Scientist: The target is an HTH arsR-type domain-containing protein from Pseudomonadota.

Target sequence: MIDVDLAHKALAHPFRRIVLRWLKAPDTLLANAARLRSQHGVPLSSIAARSGLSQSTVSAHIAVLCEAGLIVATQVGQWRFVARDDSGIAAFVAQVVSDL

Starting binder: SKQRKQRKKYYKGNKKEYKKFKRLFKRAKKLAKKGGKPLSEEEEILLNQSEYYSNPKNIEYIAPEQFDGMVKGLEKLVKRLA

Structure prediction before any mutation:
Amino acid sequence: MIDVDLAHKALAHPFRRIVLRWLKAPDTLLANAARLRSQHGVPLSSIAARSGLSQSTVSAHIAVLCEAGLIVATQVGQWRFVARDDSGIAAFVAQVVSDL
Amino acid sequence: SKQRKQRKKYYKGNKKEYKKFKRLFKRAKKLAKKGGKPLSEEEEILLNQSEYYSNPKNIEYIAPEQFDGMVKGLEKLVKRLA
Repeated sequence: MIDVDLAHKALAHPFRRIVLRWLKAPDTLLANAARLRSQHGVPLSSIAARSGLSQSTVSAHIAVLCEAGLIVATQVGQWRFVARDDSGIAAFVAQVVSDL
Repeated sequence: SKQRKQRKKYYKGNKKEYKKFKRLFKRAKKLAKKGGKPLSEEEEILLNQSEYYSNPKNIEYIAPEQFDGMVKGLEKLVKRLA
């Protein structure tokens, strides 16, 4: 079950909306760095590189999106990967359609 | 950016480490091609990361701590595959 208030708050920040858009097209986000993609998505460091924000700043935004159930973060060794949470996003969209 | 400039400075001050990285990567890649032992998911990611950063144009986008982790990972991988 999606926390609709938490999802709305997570989406109230422009950068977090940009991250979700980027994760719809990870090869476009990565461009010449496409080999850094894994089955778990895009490295957090690639988001930082593309945005120009520090890894700690990006990590904080990723945490908000994860807590809201809109993305999934996966740690493999020293690397952290990020992907859309399709079920969480679908649940949020369904609730928005129902309520608005 | 300031982070890019700092990392360029790090690379210039650490040419010996970058050469070691490239040597380890070439060795690990050759051993992995032999196909005698399967790679773990972490090891496949390590090789993909190492391939990207083996291009010196890309080194300015890696934090020194991540670079050090890659070197250590490659040492471990070479040892396991050798």

All structures and binding effects here are computed, not measured.

The first swap is Q66D, in binder helix 5, where Q66 hydrogen-bonds to the target's Q55. The variant and the starting design, our current parent, are predicted to bind about equally. True or false?

Colleague: True. The Q55 bond goes, and D66 takes over from the binder's G69 in making a backbone hydrogen bond to target Q78. The Q55 bond looks dispensable, but with no gain, the parent stays.

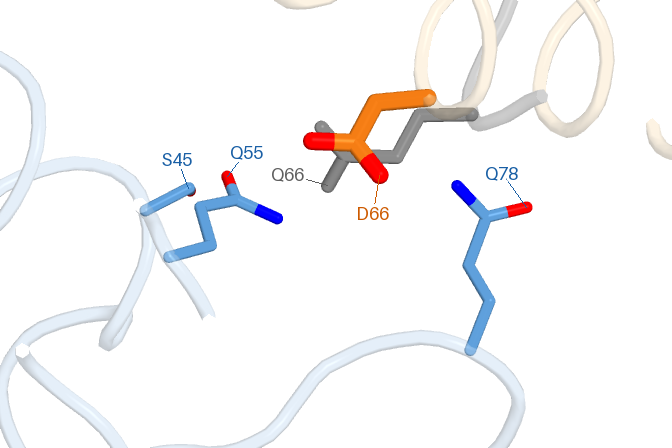
Q66D near target S45, Q55 and Q78, with the old side chain gray, the new one orange and target residues blue. In every panel, a dashed line is a polar contact in that particular model; the text counts only contacts that most of the models share.

Scientist: Binder L46, in helix 3, rests against target W79. Is L46F expected to bind worse?

Colleague: Yes, far worse, and the variant has no reliable placement on the target. A rigid ring may not fit where leucine does.

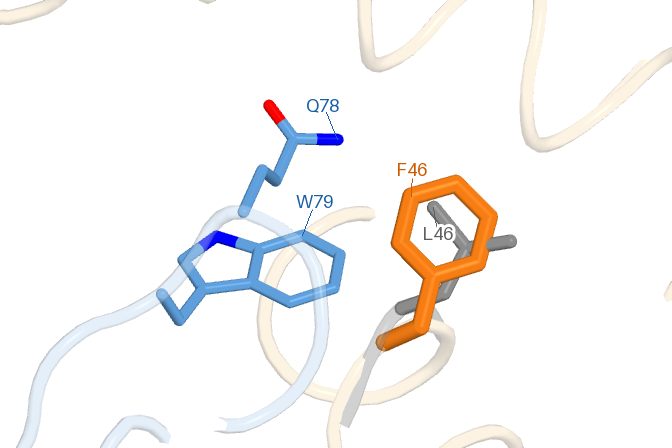
L46F laid onto the parent's pose, beside target Q78 and W79.

Scientist: Binder N48, on the same helix, lies against target R35 and hydrogen-bonds to it. Does N48K improve predicted affinity?

Colleague: No, it drops. Lysine only grazes target R35 and R37. It loses the hydrogen bond and probably suffers from bringing positive charge near two arginines.

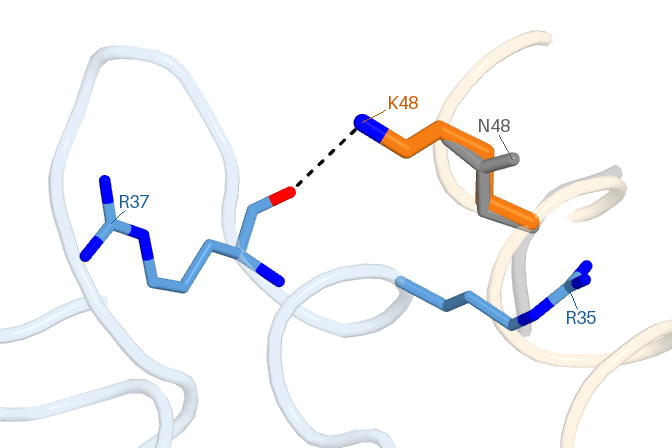
N48K beside target R35 and R37.

Scientist: Next come E41K, L46A and Q66W together. Binder E41, in helix 3, hydrogen-bonds to target Q39 and H40 and touches V76, while L46 meets W79 and Q66 bonds to Q55. Is it true that predicted binding stays level?

Colleague: False; it is far worse, with no dependable pose. Charge reversal, lost packing and added bulk could each contribute.

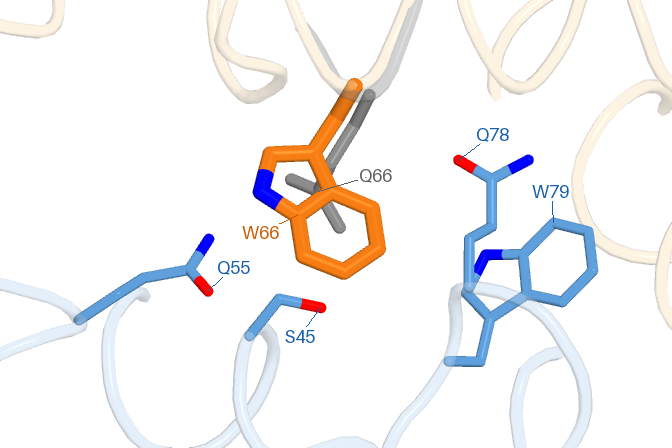
Q66W laid onto the parent's pose, near target S45, Q55, Q78 and W79.

Scientist: Binder Q49, in helix 3, touches target L36 and W79. Will Q49H bind worse in the model?

Colleague: No, better, so it becomes the parent. Histidine keeps both contacts, reaches target P43, and hydrogen-bonds to W79 and the backbone of L36. Its ring likely suits the site because it offers both a flat packing surface and polar nitrogens.

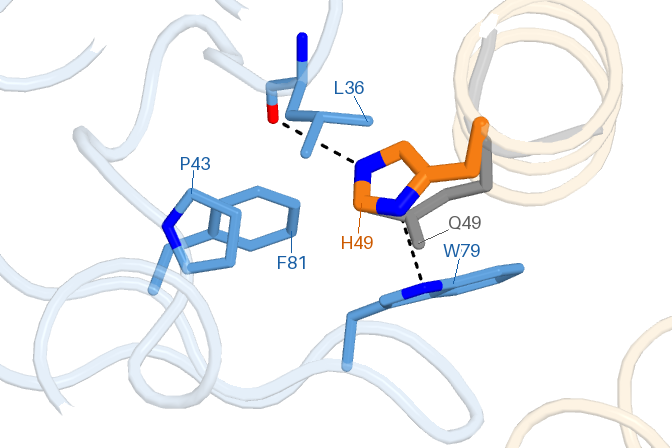
Q49H among target L36, P43, W79 and F81.

Scientist: Now E41A, Y52W and M70V. Binder E41 bonds to target Q39 and H40, Y52 in helix 3 rests on A33 and L36, and M70 in helix 5 brushes Q78 and W79. Does computed affinity rise?

Colleague: No, it falls sharply. A41 has no lasting contact, W52 adds target N32, and V70 remains marginal. Binder I45 also loses target S38, and binder Y53 loses L36. The missing E41 bonds are a plausible cause, though no swap is isolated.

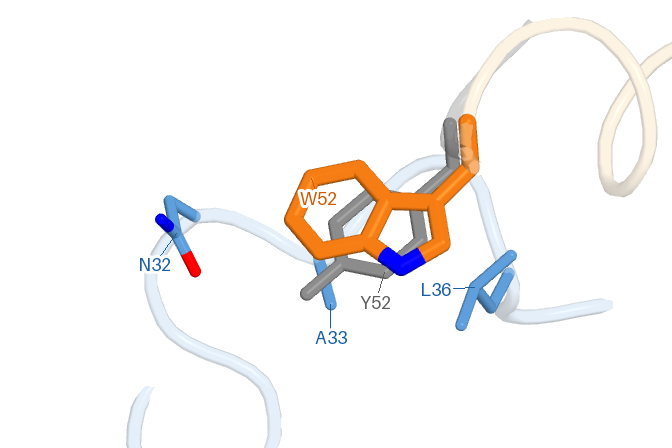
Y52W beside target N32, A33 and L36.

Scientist: Take Y52I alone, replacing the ring against target A33 and L36. I claim predicted binding is about the same. True?

Colleague: False; it is far worse. I52 touches target N32, R35 and L36 but leaves A33. Binder N48 shifts from R35's side chain to its backbone, and I45 loses S38. Binder N58 and Y61 gain target N32 and L30, apparently without compensating. Tyrosine's shape may hold the helix in position.

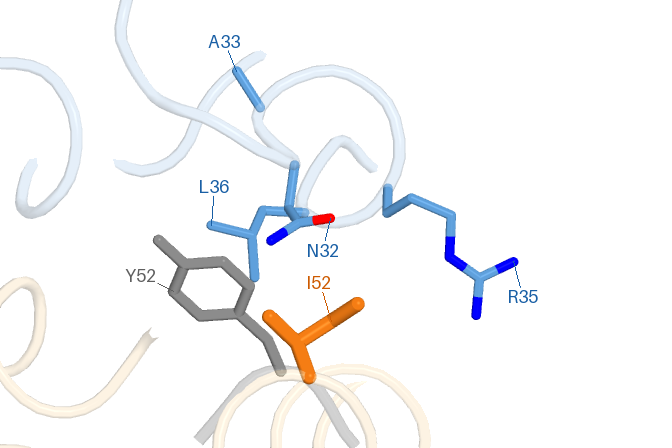
Y52I near target N32, A33, R35 and L36.

Scientist: And with Y52R at that same A33 and L36 patch, is modelled binding worse?

Colleague: Yes, far worse, and the pose is uncertain. A flexible, charged side chain probably makes a poor cover for those nonpolar residues.

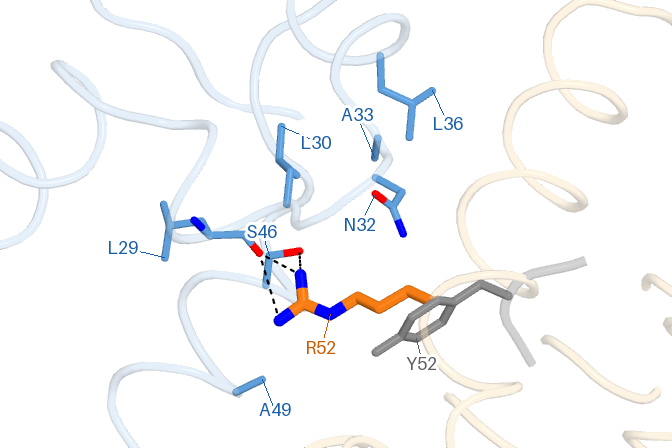
Y52R amid target residues including N32, A33 and L36.

Scientist: Consider I45Q, E51D and Y52L, all in helix 3. Binder I45 nestles among target S38, V76, W79 and F81, E51 lies along R35, and Y52 covers A33 and L36. Does predicted affinity improve?

Colleague: No, it drops steeply. D51 forms a salt bridge with R35 and L52 keeps tyrosine's partners, but Q45 retains only W79 and F81. Binder N48 loses R35, and H49 loses its bond to L36. A polar amide in a largely nonpolar pocket may be part of the cost.

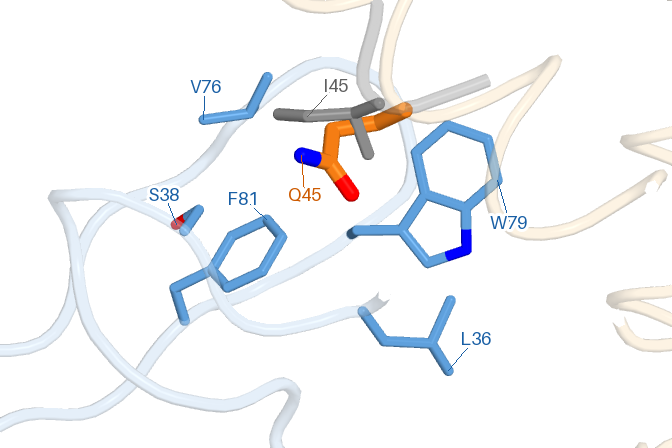
I45Q among target L36, S38, V76, W79 and F81.

Scientist: Next are G13Y, H49F and M70F. Binder G13, in helix 1, has no stable contact, H49 bonds to target L36 and W79, and M70 skims Q78 and W79. True or false: predicted binding matches the parent's?

Colleague: False; it is worse. Y13 stays off the target, F70 settles against Q78 and W79, and F49 adds F81 but cannot make histidine's hydrogen bonds. Binder I45 and Y53 lose S38 and L36, respectively. This hints that position 49 needs more than a ring, though the other swaps could matter.

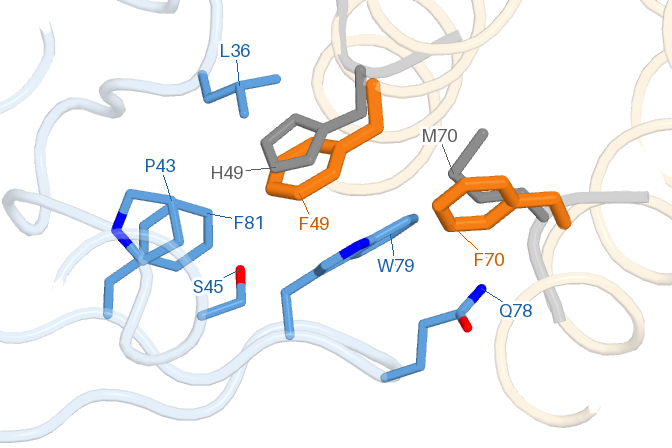
H49F and M70F near target L36, P43, Q78, W79 and F81.

Scientist: What about N48E, Y52T and G69Q? Binder N48 bonds to target R35, Y52 meets A33 and L36, and G69 in helix 5 makes a backbone bond to Q78. Should we expect weaker binding?

Colleague: Yes, much weaker, and no convincing pose emerges. Losing Y52 could be enough, judging by its single swaps, so this says little about the other two.

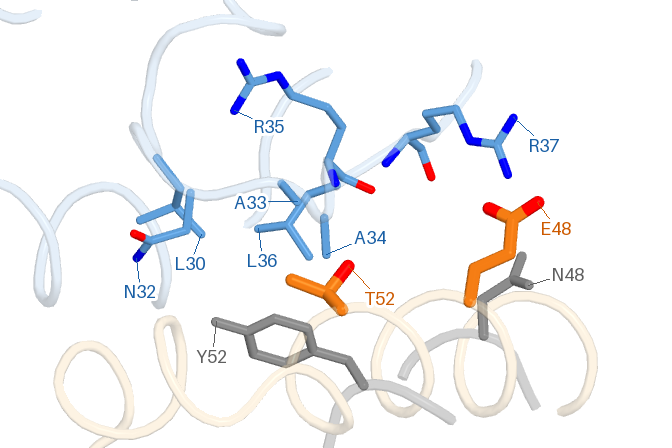
Y52T and N48E near target N32, A33, R35, L36 and R37.

Scientist: Now E42L, L46I and N48T. Binder E42, in helix 3, touches target G77, L46 touches W79, and N48 bonds to R35. Does modelled affinity go up?

Colleague: No, it falls a long way. L42 adds V76 and W79, I46 keeps W79, and T48 touches R35 without the hydrogen bond. Binder E51 gains a salt bridge to R35, but I45 loses S38. Extra nonpolar contact may not make up for the altered fit.

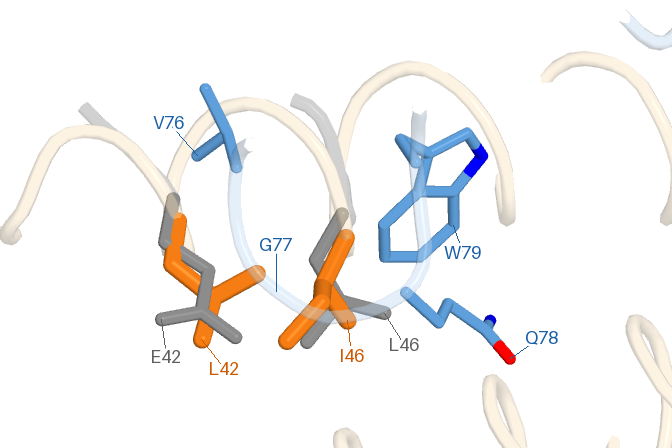
E42L and L46I beside target V76, G77, Q78 and W79.

Scientist: Binder S54, in helix 3, makes no lasting target contact. S54A and the parent are predicted to bind about equally. True?

Colleague: True. Alanine stays clear too, which probably explains the tie. The parent stays.

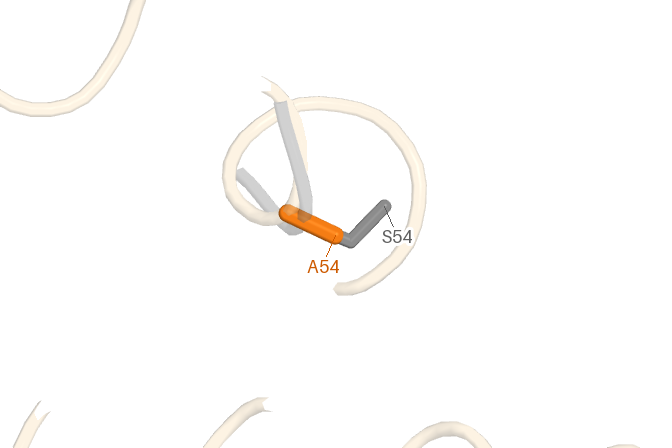
S54A, with no target residue close enough to draw.

Scientist: Binder E65, in helix 5, also lacks a steady partner. Is E65D expected to bind worse?

Colleague: No, about equally, and it isn't kept. Aspartate preserves the charge and likewise stays off the target.

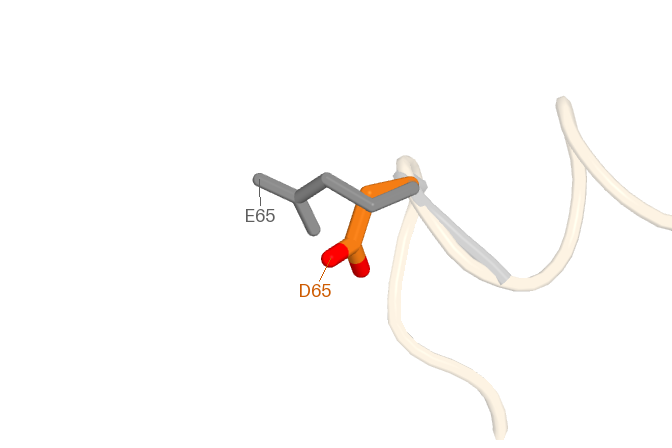
E65D, with no target residue nearby.

Scientist: Take Q3R, E41Q and E51S. Binder Q3, in helix 1, grazes target L53 and S54, E41 bonds to Q39 and H40, and E51 lies along R35. Is predicted affinity higher?

Colleague: No, lower. R3 has no steady contact, and S51 hydrogen-bonds to R35. Q41 keeps V76 but loses both bonds. Since glutamine is about glutamate's size, those bonds may need the charge, though the drop could involve any of these swaps.

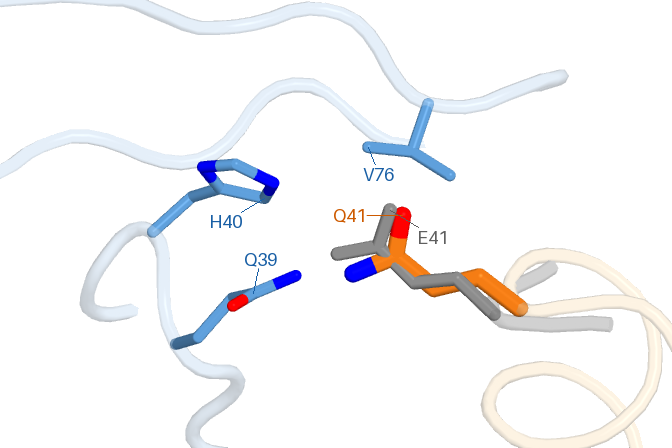
E41Q beside target Q39, H40 and V76.

Scientist: Then E41K, E42I and L46M. Binder E41 bonds to target Q39 and H40, E42 touches G77, and L46 touches W79. True or false: computed binding is unchanged?

Colleague: False; it is far worse. I42 and M46 keep their partners, but K41 only brushes Q39, and I45 loses S38. The E51 salt bridge appears, and binder Y61 reaches target A49. Replacing two acids and losing the E41 bonds may outweigh those gains.

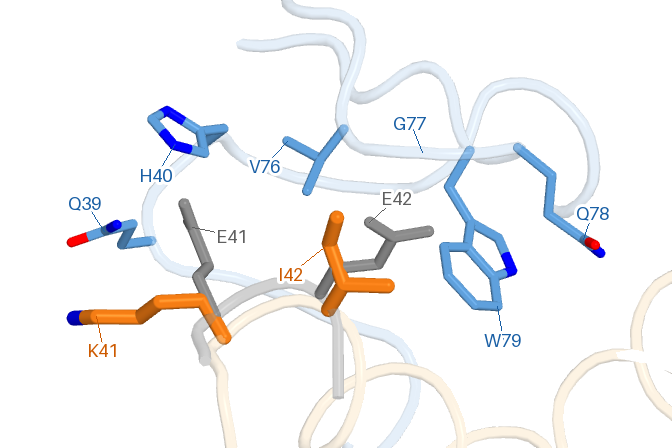
E42I and E41K near target Q39, H40, V76, G77 and W79.

Scientist: Consider R7N, E60D and D68N, in binder helices 1, 4 and 5. None of the old residues steadily touches the target. Is predicted binding worse?

Colleague: No, better, and all three are carried forward. The new residues have no steady contacts either. Elsewhere, binder S1 meets target G52, Y61 meets A49, and E51 forms its salt bridge with R35. Those last two also occur in a much poorer variant, so the contacts don't clearly explain the gain, and no single swap earns the credit.

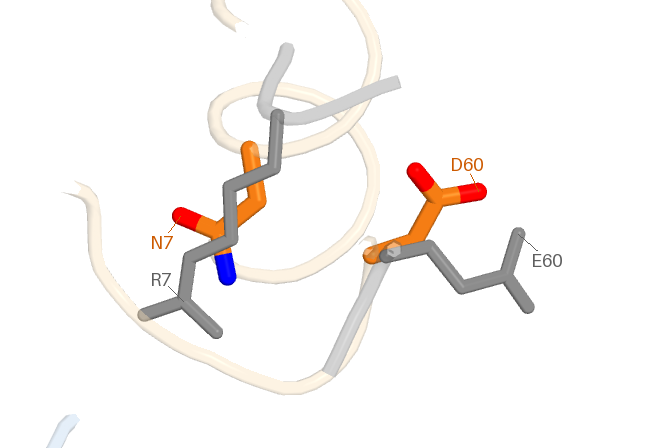
R7N and E60D, with no target residue close enough to draw.

Scientist: Which design is best overall?

Colleague: That one, carrying R7N, Q49H, E60D and D68N. It is predicted to bind far better than the start, with a confidently modelled interface.

Final binder: SKQRKQNKKYYKGNKKEYKKFKRLFKRAKKLAKKGGKPLSEEEEILLNHSEYYSNPKNIDYIAPEQFNGMVKGLEKLVKRLA

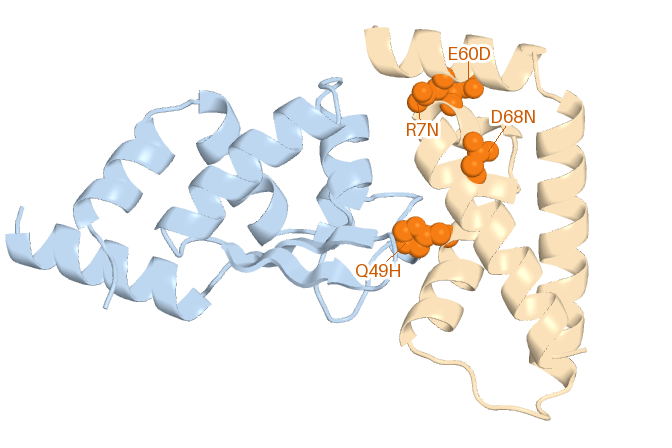
The final complex, with the target pale blue, the binder pale orange and changed side chains as orange spheres.

Scientist: So what does this target want from a binder?

Colleague: The predictions favor an interface carried by binder helix 3. Single swaps support leucine at 46 against target W79, histidine at 49 to pack and hydrogen-bond between L36 and W79, and tyrosine at 52 over A33 and L36. They also favor asparagine over lysine at 48, beside R35.

Combined swaps suggest, less firmly, keeping glutamate at 41 for target Q39 and H40, and nonpolar isoleucine at 45 for V76, W79 and F81. Binder positions 54, 65 and 66 tolerate the modest changes tried. The predictions argue against a bulky ring at 46, positive charge at 41 or 48, and replacing Y52, even when a substitute picks up new contacts.